# Fitting a nanobody to a Clostridium botulinum sigma factor

How does a binder cover greasy side chains while accommodating the charges scattered among them? That is the problem at this largely helical site on a sigma-70 family RNA polymerase sigma factor from Clostridium botulinum, where leucines and aromatic rings sit alongside acids, amides and a lysine.

Target: MNYKDIENLVIEAKRGDDEALLKLMVQFKPFIFKTANSFNIKNYDTFDLVQIGYIALINAVDKYKVGSNSFSSYVYTTIKNCMKCTARNNKKHKNILSINSTINECESL

Starting nanobody: QVQLQESGGGLVQAGGSLRLSCAVSGITFSRAIFYWYRQAPGKQRELVAIILGNGLAVYADSAKGRFTISRDNTKNTVYLQMDNLKPEDTAVYYCNADFGYDEYWGQGTQVTVSS

Predicted structure:
Amino acid sequence: MNYKDIENLVIEAKRGDDEALLKLMVQFKPFIFKTANSFNIKNYDTFDLVQIGYIALINAVDKYKVGSNSFSSYVYTTIKNCMKCTARNNKKHKNILSINSTINECESL
Amino acid sequence: QVQLQESGGGLVQAGGSLRLSCAVSGITFSRAIFYWYRQAPGKQRELVAIILGNGLAVYADSAKGRFTISRDNTKNTVYLQMDNLKPEDTAVYYCNADFGYDEYWGQGTQVTVSS
């Protein structure tokens, strides 16, 4: 999928088009899984990082400003940062039970 | 061993309803991501719905408003409630799961909608 196709899907997903959001989730699934697999988090399962990655993607669709850069670059950085922040929070809190709570902490610093 | 077994397919008249089930074993069900796919004869397999571990669901346009994906963590079962069925919904429906670094597929269940 090329740059313009991705930008168009983001435009449609921002408008509430769930088909467009679904296509974006499918498009970025390989990156989400590869990135999650690169972390060695003993107390936090890799499959939980994948769910964090999907939620980070959904939030990135809401926050991305169309035409500012490329969505792919923005979302790659966003997903990596959320997963990295999750690793820090796992060390800090010992027991991370809520995916939504973890993402909120990472977004607010 | 991981197993996904679909059931609940069959023949139904247009406008009718079916509830598909996917019984899951061999993984930590509450942490897996589940998908329903379908494949009509001569067509590519298409994604119908996703459900995340937190219950967030996302639907294809062909399903939105008519189908509901859900999960029951006490029964280790994923459901697809299909309402207002149309002949174009005729397909083999597959349950699919992501867990760990692997994906798992069921054998599929046939749904046939007569006009």
């Amino acid at each position: 999928m090329n740059y313009k196709d991705i930008e168009n899907l983001v435009i449609e997903a921002k408008r509430g088009d769930d088909e467009a959001l679904l296509k974006l989730m499918v498009q970025f699934k390989p990156f989400i899984f590869k990135t999650a697999n690169s972390f060695n988090i003993k107390n936090y399962d890799t499959f939980d990082l994948v769910q964090i990655g999907y939620i980070a993607l959904i939030n990135a669709v809401d926050k991305y400003k169309v035409g500012s850069n490329s969505f792919s670059s923005y979302v790659y950085t966003t997903i990596k940062n959320c997963m990295k922040c999750t690793a820090r929070n796992n060390k800090k809190h010992k027991n991370i039970l809520s995916i939504n709570s973890t993402i909120n902490e990472c977004e607010s610093l | 061993q991981v197993q996904l077994q679909e059931s609940g397919g069959g023949l139904v008249q247009a406008g009718g309803s079916l509830r598909l089930s996917c019984a899951v074993s061999g993984i930590t069900f509450s942490r897996a991501i589940f998908y329903w796919y379908r494949q009509a004869p001569g067509k590519q397999r298409e994604l119908v719905a996703i459900i995340l571990g937190n219950g967030l669901a996302v639907y294809a346009d062909s399903a939105k408003g008519r189908f509901t994906i859900s999960r029951d963590n006490t029964k280790n079962t994923v459901y697809l409630q299909m309402d207002n069925l149309k002949p174009e919904d005729t397909a083999v429906y597959y349950c699919n799961a992501d867990f760990g670094y692997d994906e798992y597929w069921g054998q599929g269940t046939q749904v046939t909608v007569s006009s």

Every structure here is a computed model, and every binding outcome is a prediction drawn from it, not a measurement. Residues are numbered sequentially along each chain, without an antibody numbering scheme. Each step mutates the nanobody and is compared with the working design, the best so far.

Step 1. Leucine in place of Tyr35, in CDR1, brings a loss of predicted affinity. The tyrosine hydrogen-bonds to the target's Tyr54, which leucine's side chain cannot do. The variant has no reliable modelled pose, so the cause is uncertain.

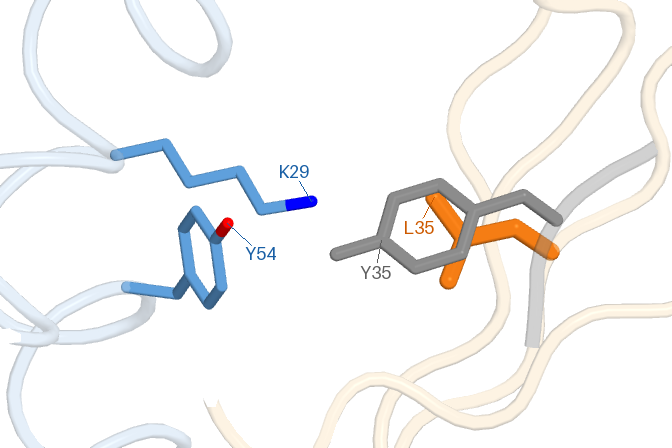
Leucine in place of Tyr35 near target Lys29 and Tyr54, with the old side chain gray, the new one orange and target residues blue. In every panel, a dashed line is a polar contact in that particular model; the text goes by what most predictions agree on, which may be fewer bonds.

Step 2. Leucine in place of Ile50, in CDR2, is predicted to weaken binding. Isoleucine rests against the target's Leu22 and Met25, and the variant cannot be placed with confidence. The two side chains are equally large, so branching may matter here.

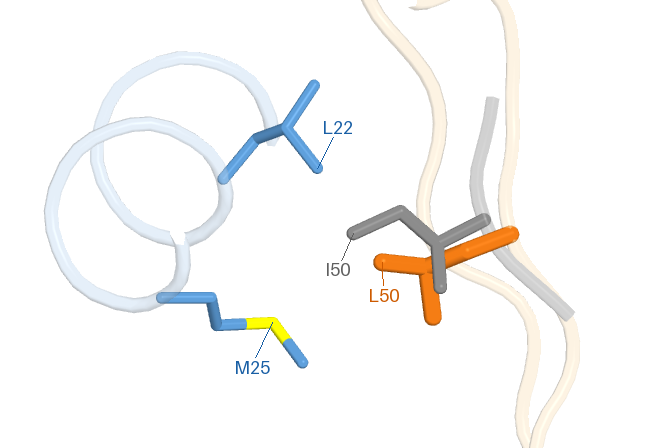
Leucine in place of Ile50, beside target Leu22 and Met25.

Step 3. With lysine in place of Arg31 in CDR1 and aspartate in place of Glu103 in CDR3, the modelled hold on the target is weaker. Arg31 forms a salt bridge with the target's Asp48, and Glu103 with its Lys29. Both mutations keep the charge but shorten the reach. No dependable pose emerges, and neither can be blamed individually.

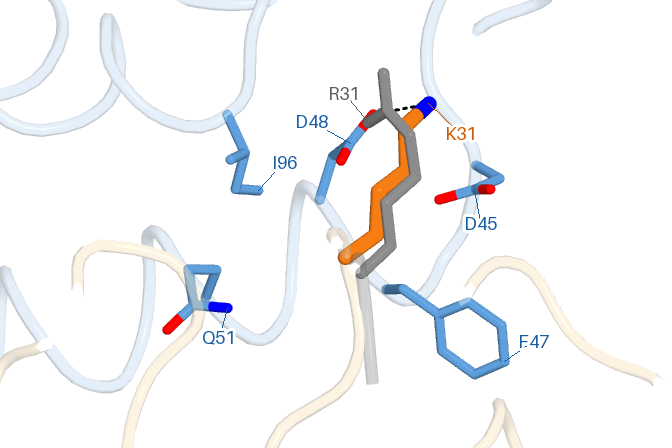
Lysine in place of Arg31, near target Asp45, Phe47, Asp48 and Gln51.

Step 4. Isoleucine in place of Arg31, with aspartate in place of Gly100 in CDR3, gives a predicted gain in affinity. Position 31 gives up its salt bridge and its contact with the target's Phe47, keeping a backbone hydrogen bond to target Gln51. Asp100 only grazes Phe47. These contacts do not explain the gain, but the pair enters the working design.

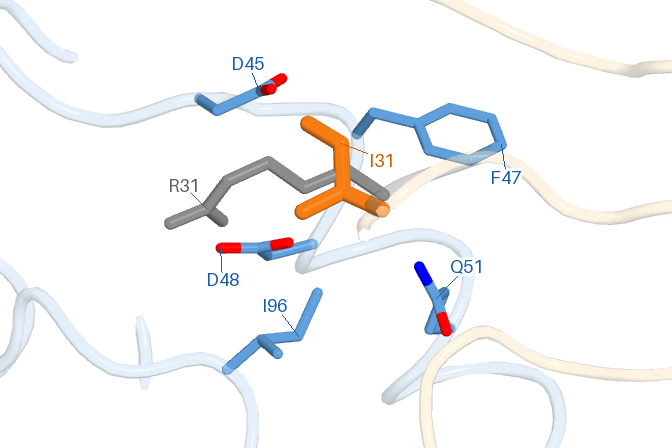
Isoleucine in place of Arg31, near target Asp45, Phe47, Asp48 and Gln51.

Step 5. Serine in place of Leu52 and glutamate in place of Tyr59, both in CDR2, greatly weaken predicted binding. Leu52 covers the target's Tyr54 and Ile55, while Tyr59 skims its Asp18, Glu19 and Leu22. Lost hydrophobic cover or an acid near acids could be responsible, but the pose is too uncertain to say.

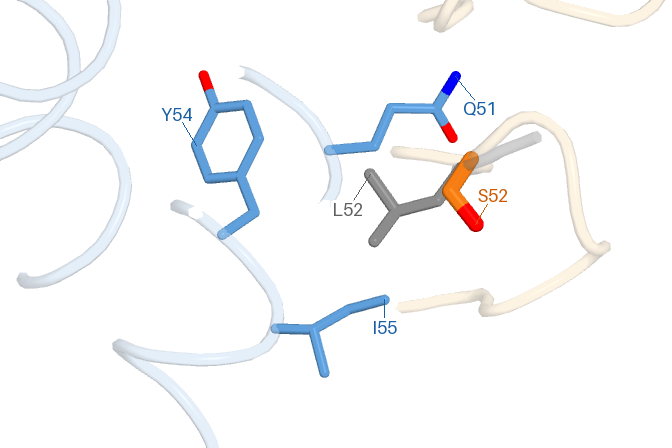
Serine in place of Leu52, laid onto the earlier design's pose beside target Gln51, Tyr54 and Ile55.

Step 6. With arginine in place of Asp98, in CDR3, the predicted hold is much weaker. The aspartate pairs with the target's Lys29 and lies against its Phe33 and Phe47. Arginine would bring bulk and positive charge toward that lysine, which may be why no convincing pose is found.

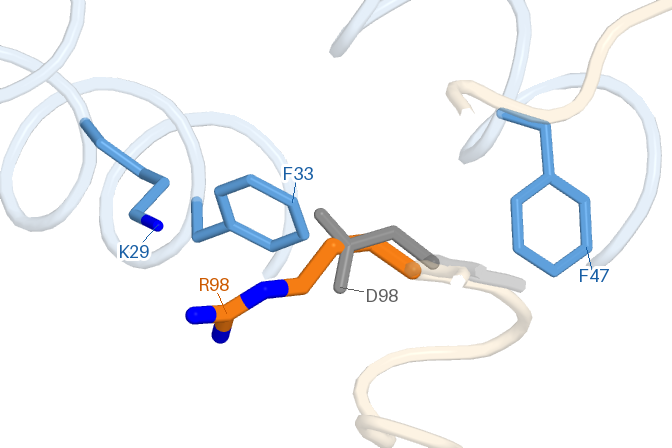
Arginine in place of Asp98, near target Lys29, Phe33 and Phe47.

Step 7. Phenylalanine in place of Tyr101, in CDR3, raises predicted affinity. Losing the hydroxyl costs a hydrogen bond to the target's Thr46, but the ring keeps its contacts with target Ala36, Asn37 and Thr46 and adds Phe33 and Phe47. A nonpolar ring seems to settle better here. Meanwhile, the binder's Asn54 replaces Ile31 as a backbone hydrogen-bond partner of target Gln51. Phe101 is kept.

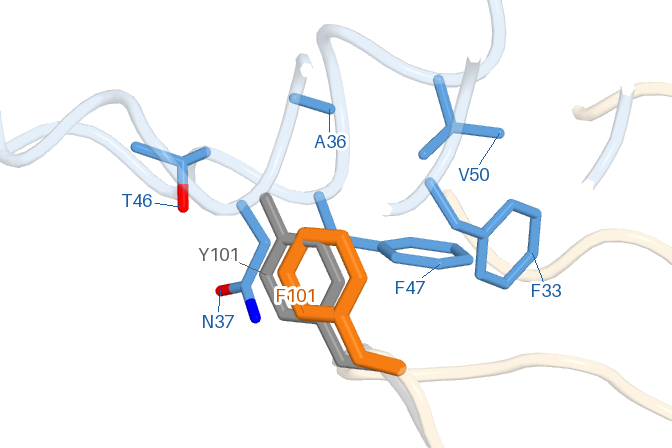
Phenylalanine in place of Tyr101, among target Phe33, Ala36, Asn37, Thr46, Phe47 and Val50.

Step 8. Tryptophan in place of Tyr59 is predicted to weaken binding sharply. Either ring only brushes the target. Farther off, the binder's Ile31 loses its packing against target Asp45 and Phe47 while other contacts form, a reshuffle that does not clearly account for so large a drop.

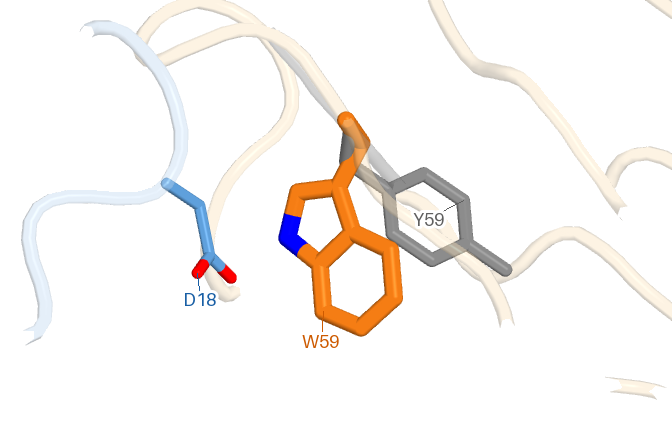
Tryptophan in place of Tyr59, near target Asp18.

Step 9. With serine in place of Tyr35 and arginine in place of Tyr59, the modelled hold is about the same. Tyr35, which now hydrogen-bonds to the target's Lys29, gives way to a residue with no stable contact, and Arg59 stays peripheral. The binder's Lys64 loses its salt bridge to target Asp18, while Phe101 reaches target Val50. The working design keeps both tyrosines.

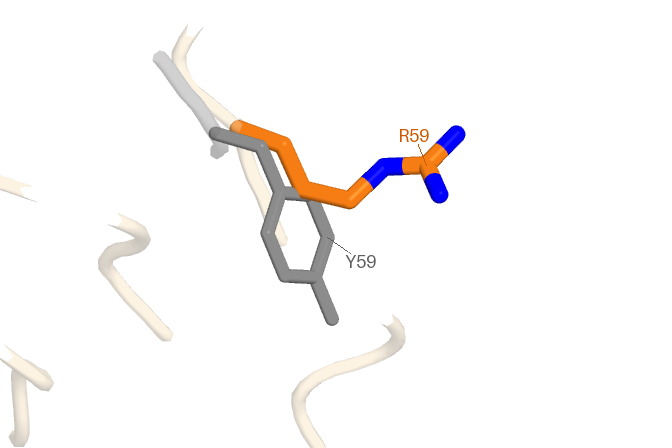
Arginine in place of Tyr59, with no target residue close enough to be drawn.

Step 10. Leucine in place of Gly53, in CDR2, causes a large loss of predicted affinity. The glycine's backbone hydrogen-bonds to the target's Gln51, and such a close approach may leave no room for a bulky side chain. The variant's placement is unreliable.

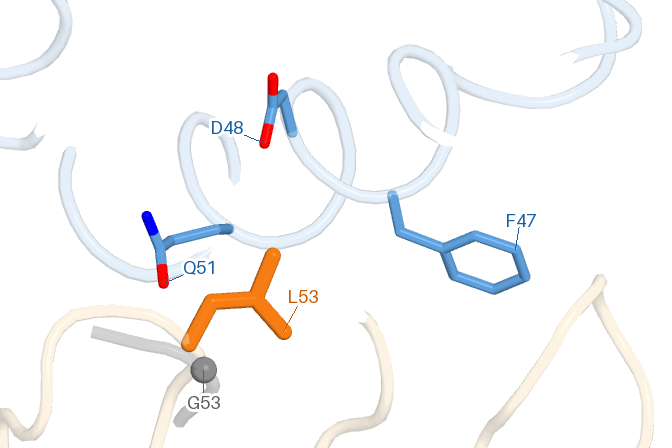
Leucine in place of Gly53, near target Phe47, Asp48 and Gln51.

Step 11. Lysine in place of Val58 in CDR2, with leucine in place of Phe101, greatly weakens modelled binding. Val58 nestles among the target's Asp18, Leu21, Leu22 and Met25, and Phe101 fills the patch around its Phe33 and Phe47. Burying a charge or shrinking the ring could each hurt, and no trustworthy pose is available to separate them.

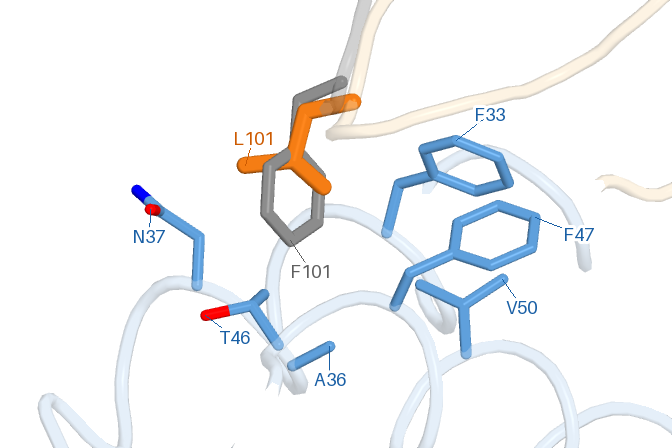
Leucine in place of Phe101, among target Phe33, Ala36, Asn37, Thr46, Phe47 and Val50.

Step 12. With arginine in place of Ile31 and tryptophan in place of Tyr59, the predicted hold is stronger. Isoleucine merely leans on the target's Asp45 and Phe47, whereas arginine forms salt bridges with its Asp45 and Asp48. Trp59 still hardly meets the target. Since tryptophan alone fared badly in step 8, arginine probably drives the gain, though the two may cooperate. Both carry forward.

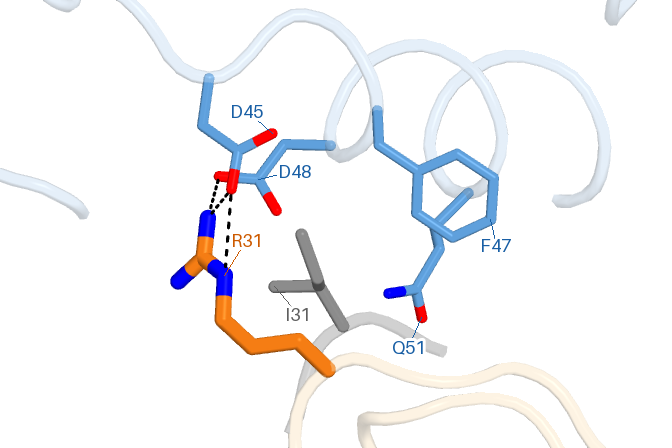
Arginine in place of Ile31, near target Asp45, Phe47, Asp48 and Gln51.

Step 13. Tyrosine in place of Asp98 sharply lowers predicted affinity. A ring might seem suited to the target's Phe33 and Phe47, but it forfeits the salt bridge to target Lys29, and the complex cannot be modelled reliably. As in step 6, charge, size or both may matter.

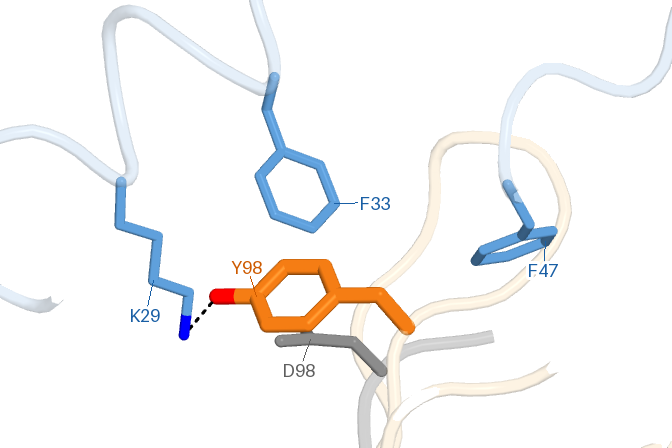
Tyrosine in place of Asp98, near target Lys29, Phe33 and Phe47.

Step 14. Serine in place of Arg31 and tryptophan in place of Asp98 are predicted to weaken binding severely. Together they remove the partners that those positions give the target's Asp45, Asp48 and Lys29, and no clear pose survives. The result fits the other mutations of Asp98, though serine may contribute.

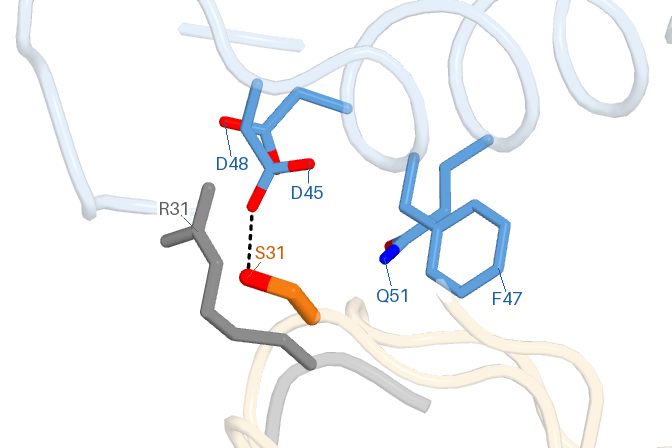
Serine in place of Arg31, near target Asp45, Phe47, Asp48 and Gln51.

Step 15. With lysine in place of Arg31, the computed hold is stronger. Lysine keeps the salt bridges to the target's Asp45 and Asp48, and the binder's Asn54 regains the backbone hydrogen bond to target Gln51 that it lost in step 12. The slimmer cation may let the neighboring loop sit better, and it is adopted. The loss in step 3 may therefore reflect the binder's Asp103 or the different surrounding sequence.

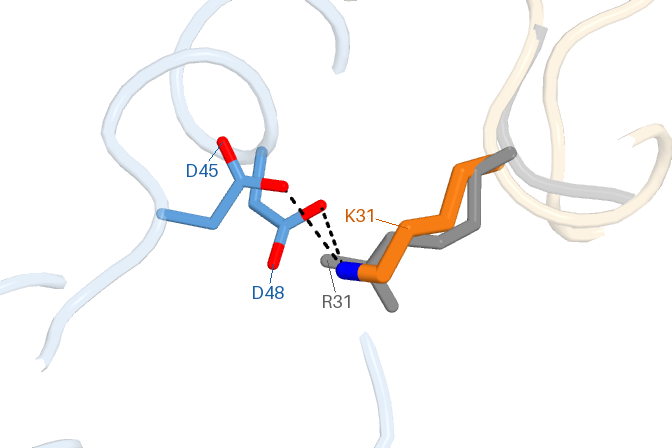
Lysine in place of Arg31, beside target Asp45 and Asp48.

Step 16. Arginine in place of Phe101 brings a steep loss of predicted affinity. The ring contacts the target's Ala36, Asn37, Thr46, Phe47 and Val50, whereas arginine only grazes Asn37. The binder's Lys31 also loses its bridge to target Asp48. This largely nonpolar patch appears ill suited to a charge.

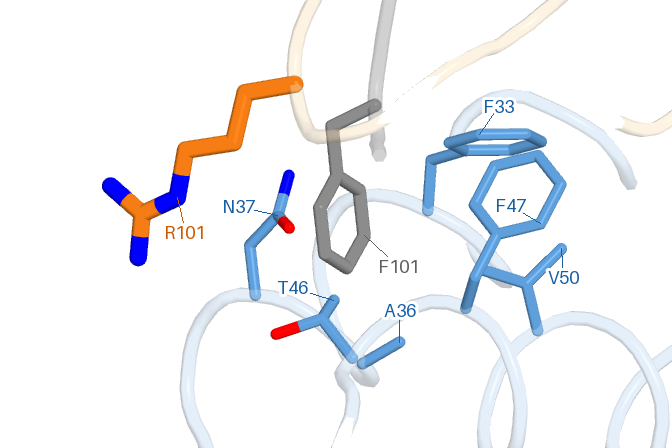
Arginine in place of Phe101, near target Phe33, Ala36, Asn37, Thr46, Phe47 and Val50.

Step 17. Serine in place of Tyr35 greatly weakens predicted binding. Here the tyrosine both touches and hydrogen-bonds to the target's Tyr54, and without it the pose is uncertain. Serine was tolerated alongside Arg59 in step 9, so the value of Tyr35 seems to depend on context.

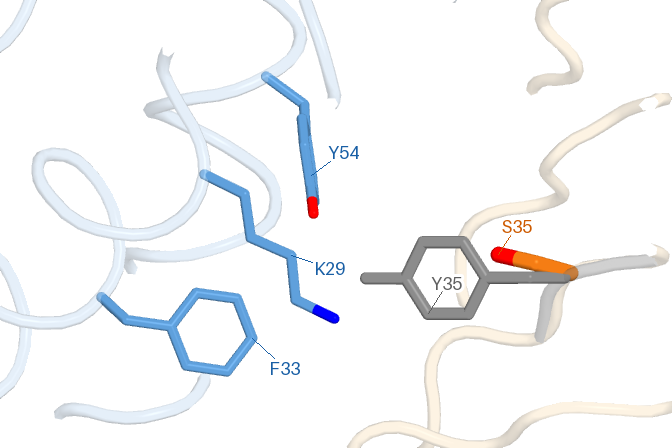
Serine in place of Tyr35, laid onto the earlier design's pose near target Lys29, Phe33 and Tyr54.

The best design overall comes from step 15. It differs from the start by Lys31, Trp59, Asp100 and Phe101, has a confidently modelled interface, and is predicted to bind far better.

Final nanobody: QVQLQESGGGLVQAGGSLRLSCAVSGITFSKAIFYWYRQAPGKQRELVAIILGNGLAVWADSAKGRFTISRDNTKNTVYLQMDNLKPEDTAVYYCNADFDFDEYWGQGTQVTVSS

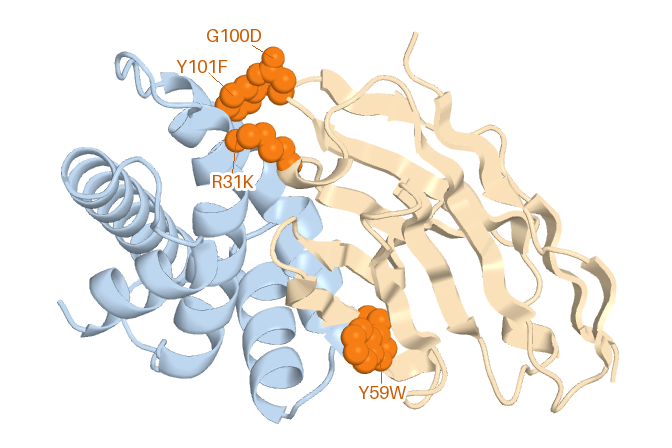
The final complex, with the target pale blue, the binder pale orange and side chains that differ from the start as orange spheres.

What does this target want? The predictions favor a nonpolar ring at binder position 101, against target Phe47 and its neighbors, and a small acid at 98, facing target Lys29. In the final setting they favor a cation at 31, preferably lysine, for target Asp45 and Asp48. Between and beside these anchors, the binder's Ile33, Ile50, Leu52 and Val58 cover the target's hydrophobic side chains, though only Ile50 is tested alone. Tyr35 is worth keeping for target Tyr54, and Gly53 for the close approach to target Gln51.

The predictions argue against bulk at binder position 53, large or positive residues at 98, arginine at 101 and even the conservative leucine at 50. Trp59 and Asp100 enter only alongside other mutations, so neither is a rule to copy on its own.